Designing an antibody Fv against a UPF0033 domain protein

The target is the UPF0033 domain-containing protein of Pyrodictium delaneyi: MAQQGEVVDLRGKICPEPYVRAMKLLEQAPKGSVLRIVMDSWRRVIMLVSAVKALGMKVDVAKHDEKSFLITIEKSVEEKKEKS

The starting Fv (chains numbered sequentially and prefixed H: and L:, with target residues unprefixed): VH: QVQLTESGPGLVAPSQSLSITCTVSGFSLTDDPVHWVRQPPGKGLEWLVVIYDEDVGLYNSALKSRLSISKDNSKSQVFLKMNSLQTDDTAMYYCARDDTFDYWGQGTTLTVSS VL: DIELTQSPATLSVTPGDSVSLSCRASQSIKNFLHWYQQKSHESPRLLIKYANRLMSGIPSRFSGSGSGTDFTLSINSVETEDFGMYFCQQDYRLKTTFGGGTKLEIK

Folding the sequences together gives this model.
């Protein structure tokens, strides 16, 4: 019931650090966990969303506050494939 | 003092392109995003596009193929372009600051008519 | 896309009445709901941001409440300058949307 993972605040960081840090956090995250990242650059948000989608993971973007975005990534991309 | 002022052509023929400018003062375009919103006569508000820092826009899906947004930070200007105008694009066009639209321009009227 | 449904579409009142205007979101937008007033021939004006934060310079007879999907703008003792259109707007999801508006008119 309690959400997995805490919010990782990557605001105020200048290129390329926020994107690289986010991807490293995603790599290290346990399978099935939820990663929540706050960013304040729309360009970096677009980069991250594109990368996450390319990895086949679910991603959601919402506003965090007046100047920033919350990116929620579900690290669980395995599709059930059953052999009959 | 935060101020936004729209300027545009007023009257445009169908199938032509719109180019309107939002000139801002009292804040930097690197600090706050600017949105475009339109309002057809007697109707509600329709959000069109926002531009954030680094010249990256987010567009209304229904209009994305016809819209483009850009800005010049040094001139404090935001530019909206819309192609393939039709009569139902007739509206008041506003620019507004921030995602909460805390300041609005006075608007510029676009009439699309032959 | 998140739909915002405002009700009623029109509210006819006498100055001095107290009123409530509703905005309902098609999915949770937490507190990322903002209220605007638009008087005839004027630009919209931000009244309340984040559901319940009254903007500087807006009379205290205006207040906002709600979270999630159901939001209310309240006007305690309507004055003649309050007549006009009222819009809600959400910015929780990437593509912001407006409600259809409520017209507050004199009875």

All structures and binding effects here come from computation, not measurement.

1. Would G to Y at position H:57, Y to F at L:50 and L:92, and L to G at L:94 likely compromise the binder's hold? Unlikely; the predicted hold stays about the same, and the starting design remains the incumbent. Both phenylalanines keep the tyrosines' contacts, L:50 with E66 and L:92 with A62 and the K63 backbone, so the hydroxyls seem dispensable. L:G94 gives up packing against W42, V61 and F69, with no evident net cost.

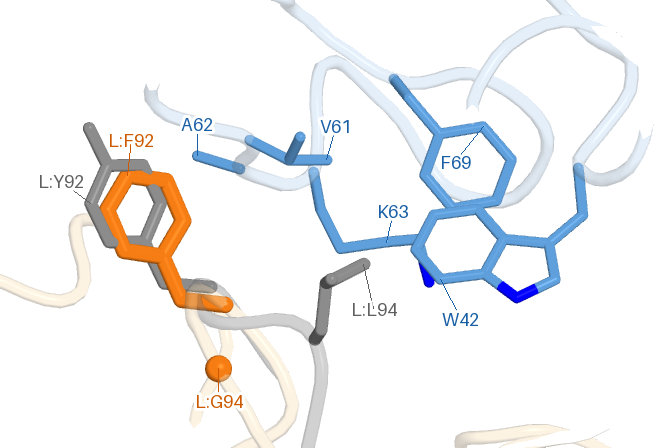
Y to F at L:92 and L to G at L:94 near W42, V61 and A62, with old side chains gray, new ones orange and target residues blue. The close-ups each come from a single predicted structure, whose polar contacts are dashed; the description keeps to bonds found in a majority of the models.

2. How's binding affected by E to D at position H:54, F to I at L:32, D to K at L:91 and Y to F at L:92? Very negatively, the prediction says, and no reliable pose emerges. In the incumbent, L:D91 forms a salt bridge with K63 and L:F32 lies against K63, H64 and D65. A lysine at L:91 may repel K63 instead.

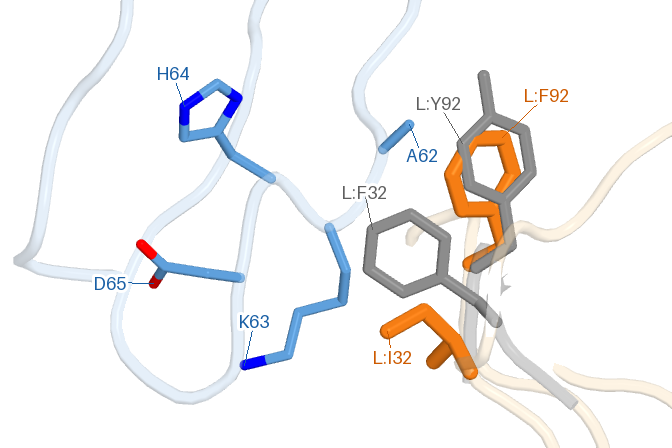
Y to F at L:92 and F to I at L:32, beside A62 through D65.

3. What do L to Y at position H:58, F to S at L:32, R to K at L:93 and L to N at L:94 do to binding? They greatly weaken predicted binding. The variant cannot be placed with confidence, but a small serine plausibly fails to cover K63 through D65 as the L:F32 ring does.

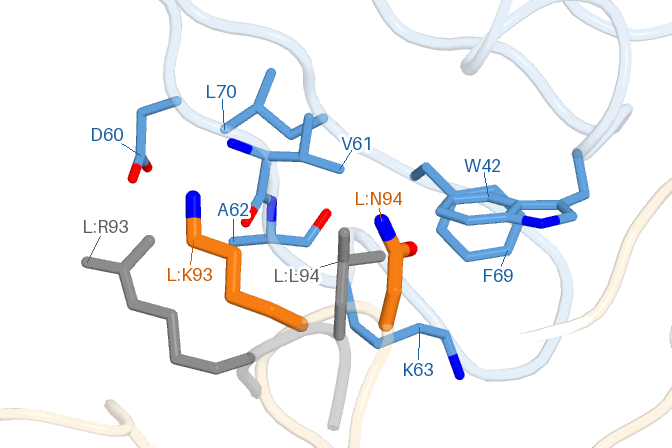
L to N at L:94 and R to K at L:93, overlaid on the incumbent's pose near W42, D60 and V61.

4. Would D to W at position H:32, E to D at H:54, G to A at H:57 and F to L at L:32 likely compromise the hold? Yes, the computed hold is far weaker, and the pose is uncertain. Removing the charge that pairs H:D32 with K67, or the ring at L:32, could be responsible.

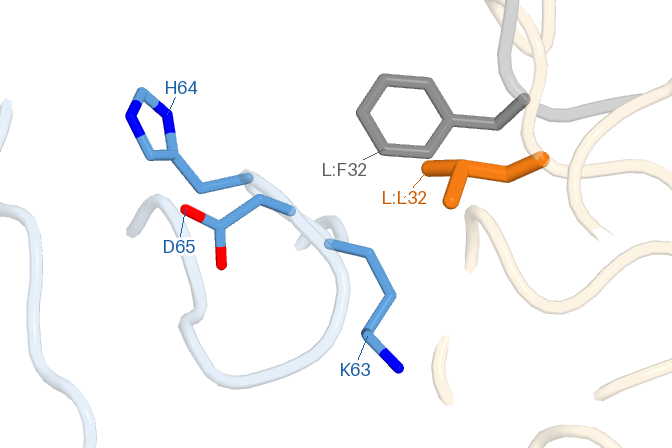
F to L at L:32, with K63, H64 and D65.

5. How's binding affected by Y to R at position H:52, F to Y at L:32, Y to I at L:92 and L to F at L:94? It is predicted to suffer badly. H:52 and L:94 lose F69, L:32 loses H64 and D65, and L:92 loses A62 while keeping its backbone hydrogen bond. New packing of H:D99 against K63 apparently cannot offset this widespread thinning.

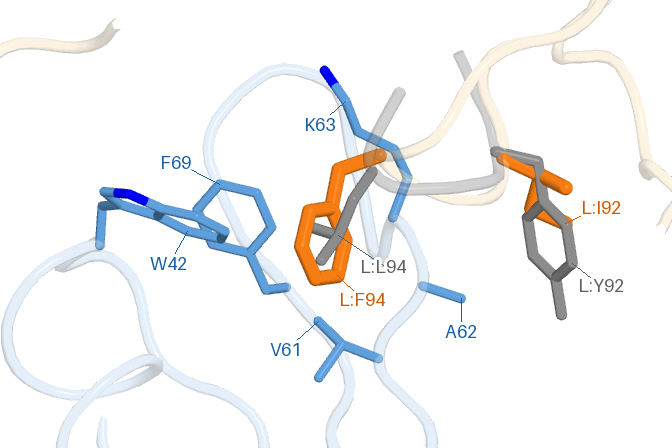
L to F at L:94 and Y to I at L:92, near W42, A62 and F69.

6. What do E to F at position H:54, N to Y at L:31 and R to K at L:93 do to binding? They strengthen it in the model, and this variant becomes the incumbent. H:F54 packs against helix residue R43, which the glutamate only grazed; a ring can suit arginine's flat face. L:Y31 newly brushes H64 and D65. L:K93 keeps the D60 salt bridge and trades a hydrogen bond to the V61 backbone for contact with A62. No single edit can be credited.

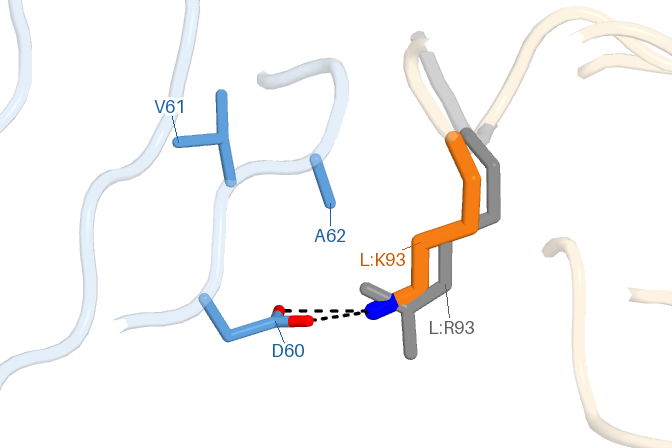
R to K at L:93, with D60, V61 and A62.

7. Would F to Q at position L:32, Y to Q at L:50, Y to L at L:92 and L to I at L:94 likely compromise the hold? Yes, a large loss is predicted, with no dependable pose. Three rings that rest on A62, K63, D65 and E66 disappear together, probably stripping too much packing surface from this strand and loop.

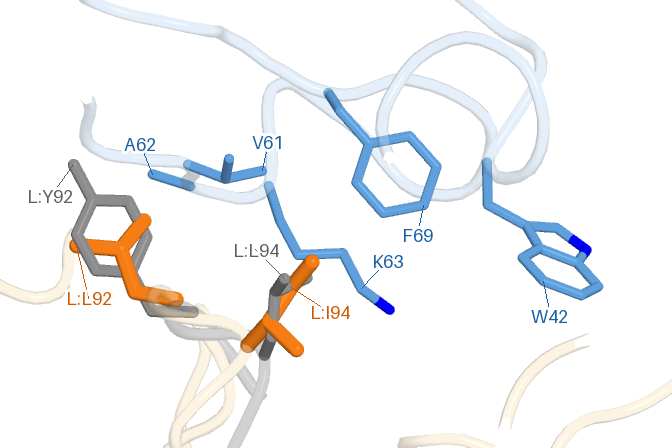
L to I at L:94 and Y to L at L:92, near W42, V61 and A62.

8. How's binding affected by Y to F at position H:52, V to A at H:56, L to I at H:58 and K to P at L:95? Positively, by prediction, so all four edits carry forward. H:F52 adds R43 to its W42 contact. H:I58 reaches I46 and V49 where the incumbent's leucine has no lasting contact, while H:A56 eases off I46. Position L:95 stays clear of the target, and L:L94 loses F69. A better nonpolar fit along the helix may explain the gain.

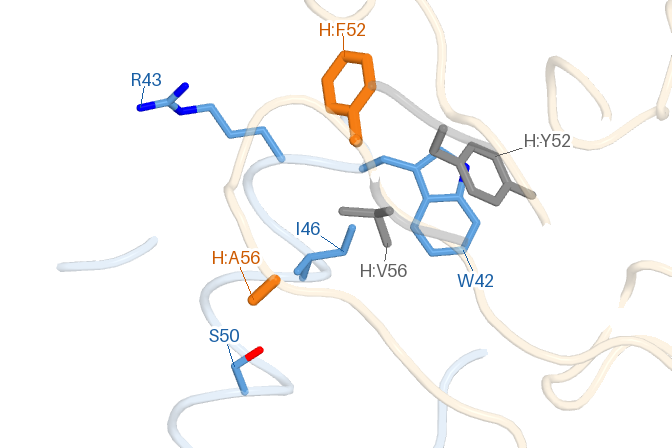
Y to F at H:52 and V to A at H:56, near W42, R43 and I46.

9. What do P to I at position H:33, F to V at H:52, I to Q at H:58 and L to Y at L:94 do to binding? They weaken computed binding. H:33 leaves W42, H:52 loses R43, and H:58 swaps I46 and V49 for W42, suggesting poorer coverage of the helix. L:94 also loses its packing and backbone hydrogen bond with V61.

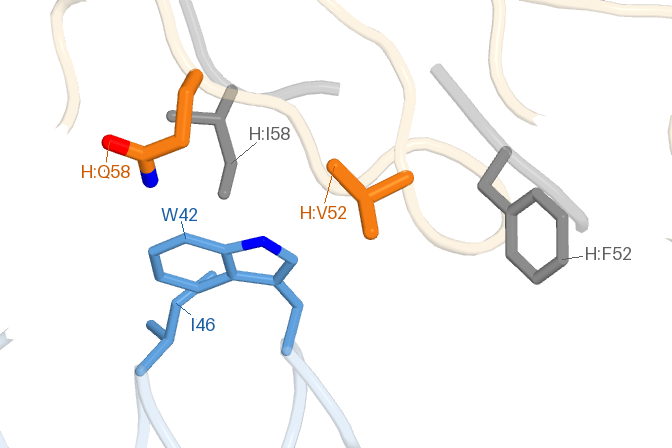
F to V at H:52 and I to Q at H:58 near W42 and I46, with the incumbent overlaid on the new pose.

10. Would V to A at position H:50, F to Y at L:32 and Y to F at L:92 likely compromise the hold? Yes, it is expected to loosen sharply. The contacts explain this poorly: L:Y32 gains hydrogen bonds to the D65 and E66 backbone, and L:F92 adds packing with K63. The visible loss is the contact of H:V50 with W42, which alanine may be too short to make.

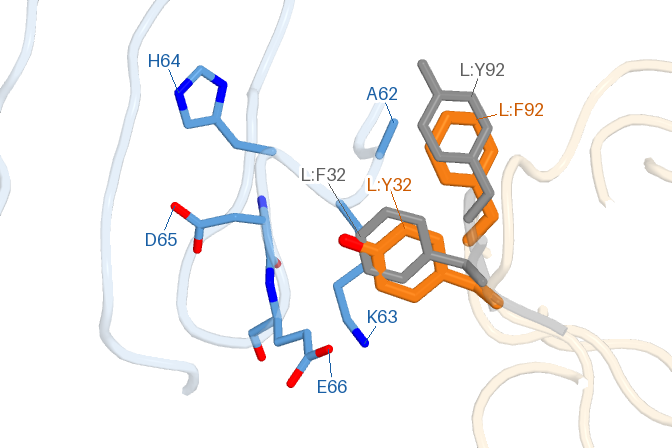
F to Y at L:32 and Y to F at L:92, beside A62 through E66.

11. How's binding affected by V to F at position H:50, G to L at H:57, D to R at L:91 and L to R at L:94? Predicted binding falls steeply, and the pose is unresolved. Arginine seems ill suited to both light-chain sites, since L:D91 pairs with the positive K63 and L:L94 rests on the nonpolar W42 and V61.

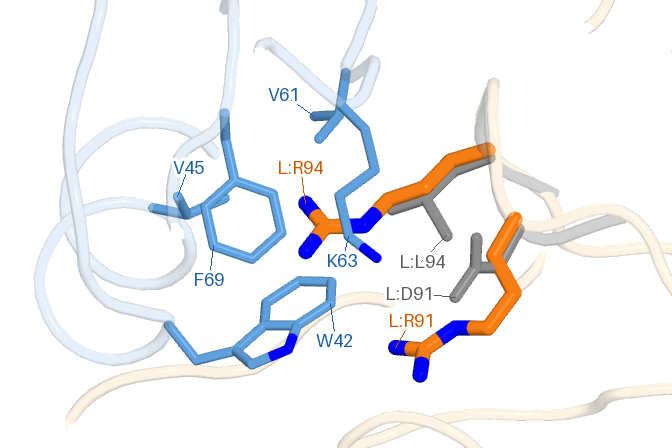
L to R at L:94 and D to R at L:91, overlaid on the incumbent's pose near W42, V61 and K63.

12. What do F to I at position H:54, G to P at H:57, R to F at L:53 and D to S at L:91 do to binding? They weaken it severely in the model, leaving no trustworthy pose. Possible causes include losing two salt bridges, L:R53 with E66 and L:D91 with K63, and the H:F54 ring that covers I46 and M47 in the incumbent.

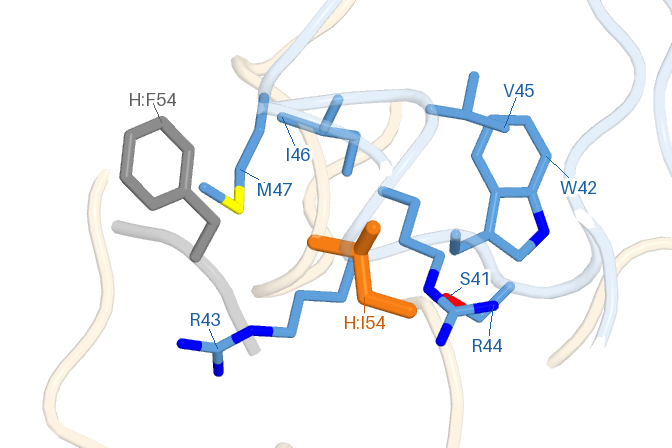
F to I at H:54, overlaid on the incumbent's pose near R43, I46 and M47.

13. Would I to L at position H:51, I to Y at H:58, Y to W at H:59 and L to M at L:94 likely compromise the hold? Unlikely; the modelled hold barely changes, and the incumbent stays. H:58 lets go of I46 and V49, and L:94 keeps only W42. New packing of H:A56 against I46 may compensate.

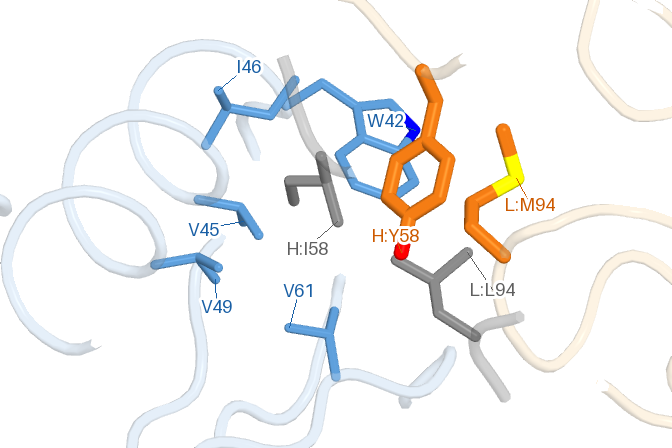
L to M at L:94 and I to Y at H:58, near W42, I46, V49 and V61.

14. How's binding affected by F to Y at position H:52, Y to G at H:59, D to N at H:99 and L to G at L:94? Negatively, as computed. Neutral H:N99 loses the K63 salt bridge and its hydrogen bond and packing with W42. H:Y52 loses R43, and L:G94 merely grazes V61. That glycine is tolerated in variant 1, so suspicion leans toward the heavy-chain edits.

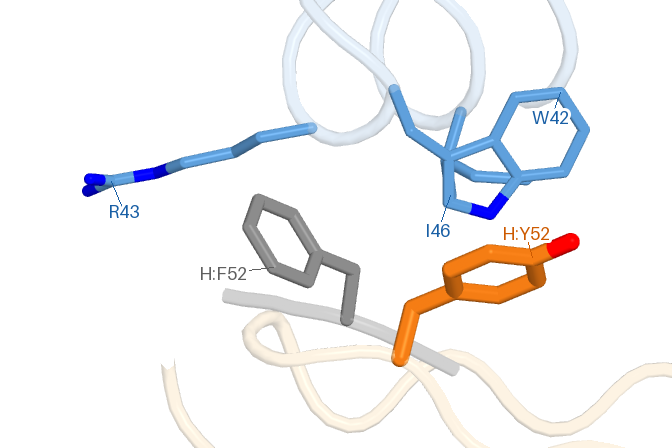
F to Y at H:52, with W42, R43 and I46.

15. What do D to G at position H:55, D to E at H:99, K to R at L:30 and N to T at L:52 do to binding? They strengthen predicted binding, making this variant the incumbent. L:R30 hydrogen-bonds to the K63 and H64 backbone, where lysine makes no stable contact, perhaps because arginine offers more donors. H:E99 keeps the K63 salt bridge but leaves W42, and L:D91 loses its own bridge to K63. H:55 and L:52 still make no steady contact, and each edit's share is unknown.

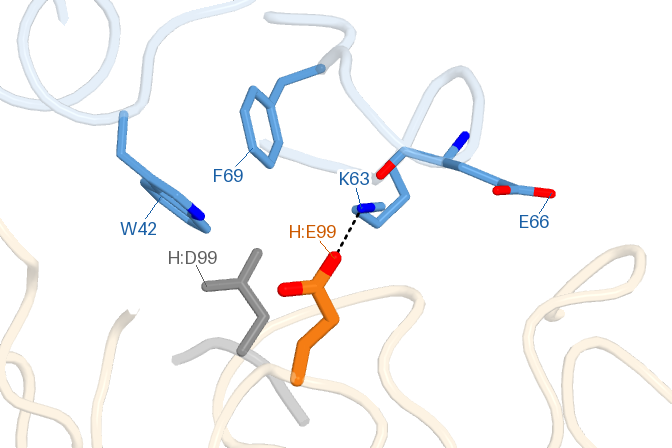
D to E at H:99, with W42, K63, E66 and F69.

The best design combines the edits of variants 6, 8 and 15, has a confidently modelled interface, and is predicted to bind far better than the start: VH: QVQLTESGPGLVAPSQSLSITCTVSGFSLTDDPVHWVRQPPGKGLEWLVVIFDFGAGIYNSALKSRLSISKDNSKSQVFLKMNSLQTDDTAMYYCARDETFDYWGQGTTLTVSS VL: DIELTQSPATLSVTPGDSVSLSCRASQSIRYFLHWYQQKSHESPRLLIKYATRLMSGIPSRFSGSGSGTDFTLSINSVETEDFGMYFCQQDYKLPTTFGGGTKLEIK

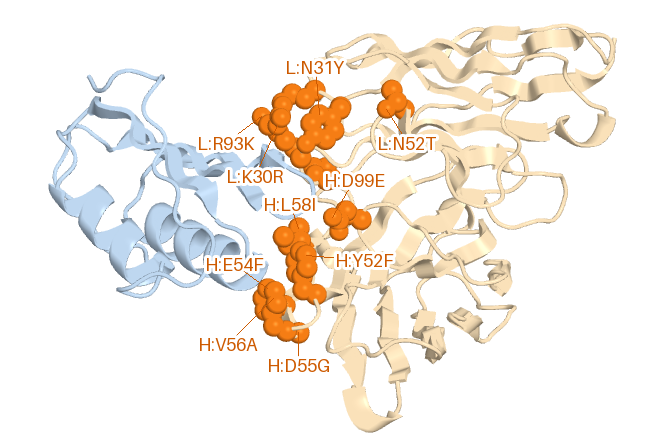
The final complex, with the target pale blue, the binder pale orange and side chains that differ from the start as orange spheres.

What does this target want from a binder? On the helix bearing W42, R43 and I46, the predictions favor nonpolar side chains: phenylalanines at H:52 and H:54, supported by the more forgiving H:I58 and L:L94. Along D60 through E66, they favor rings at L:32, L:50 and L:92, backbone hydrogen bonds from L:92 and L:R30, and complementary charges: L:K93 for D60, an acid at H:99 for K63, and L:R53 for E66.

They disfavor replacing L:F32 (even with tyrosine), L:D91 or H:V50. Every variant that does so is predicted to bind far worse, although each also carries other edits.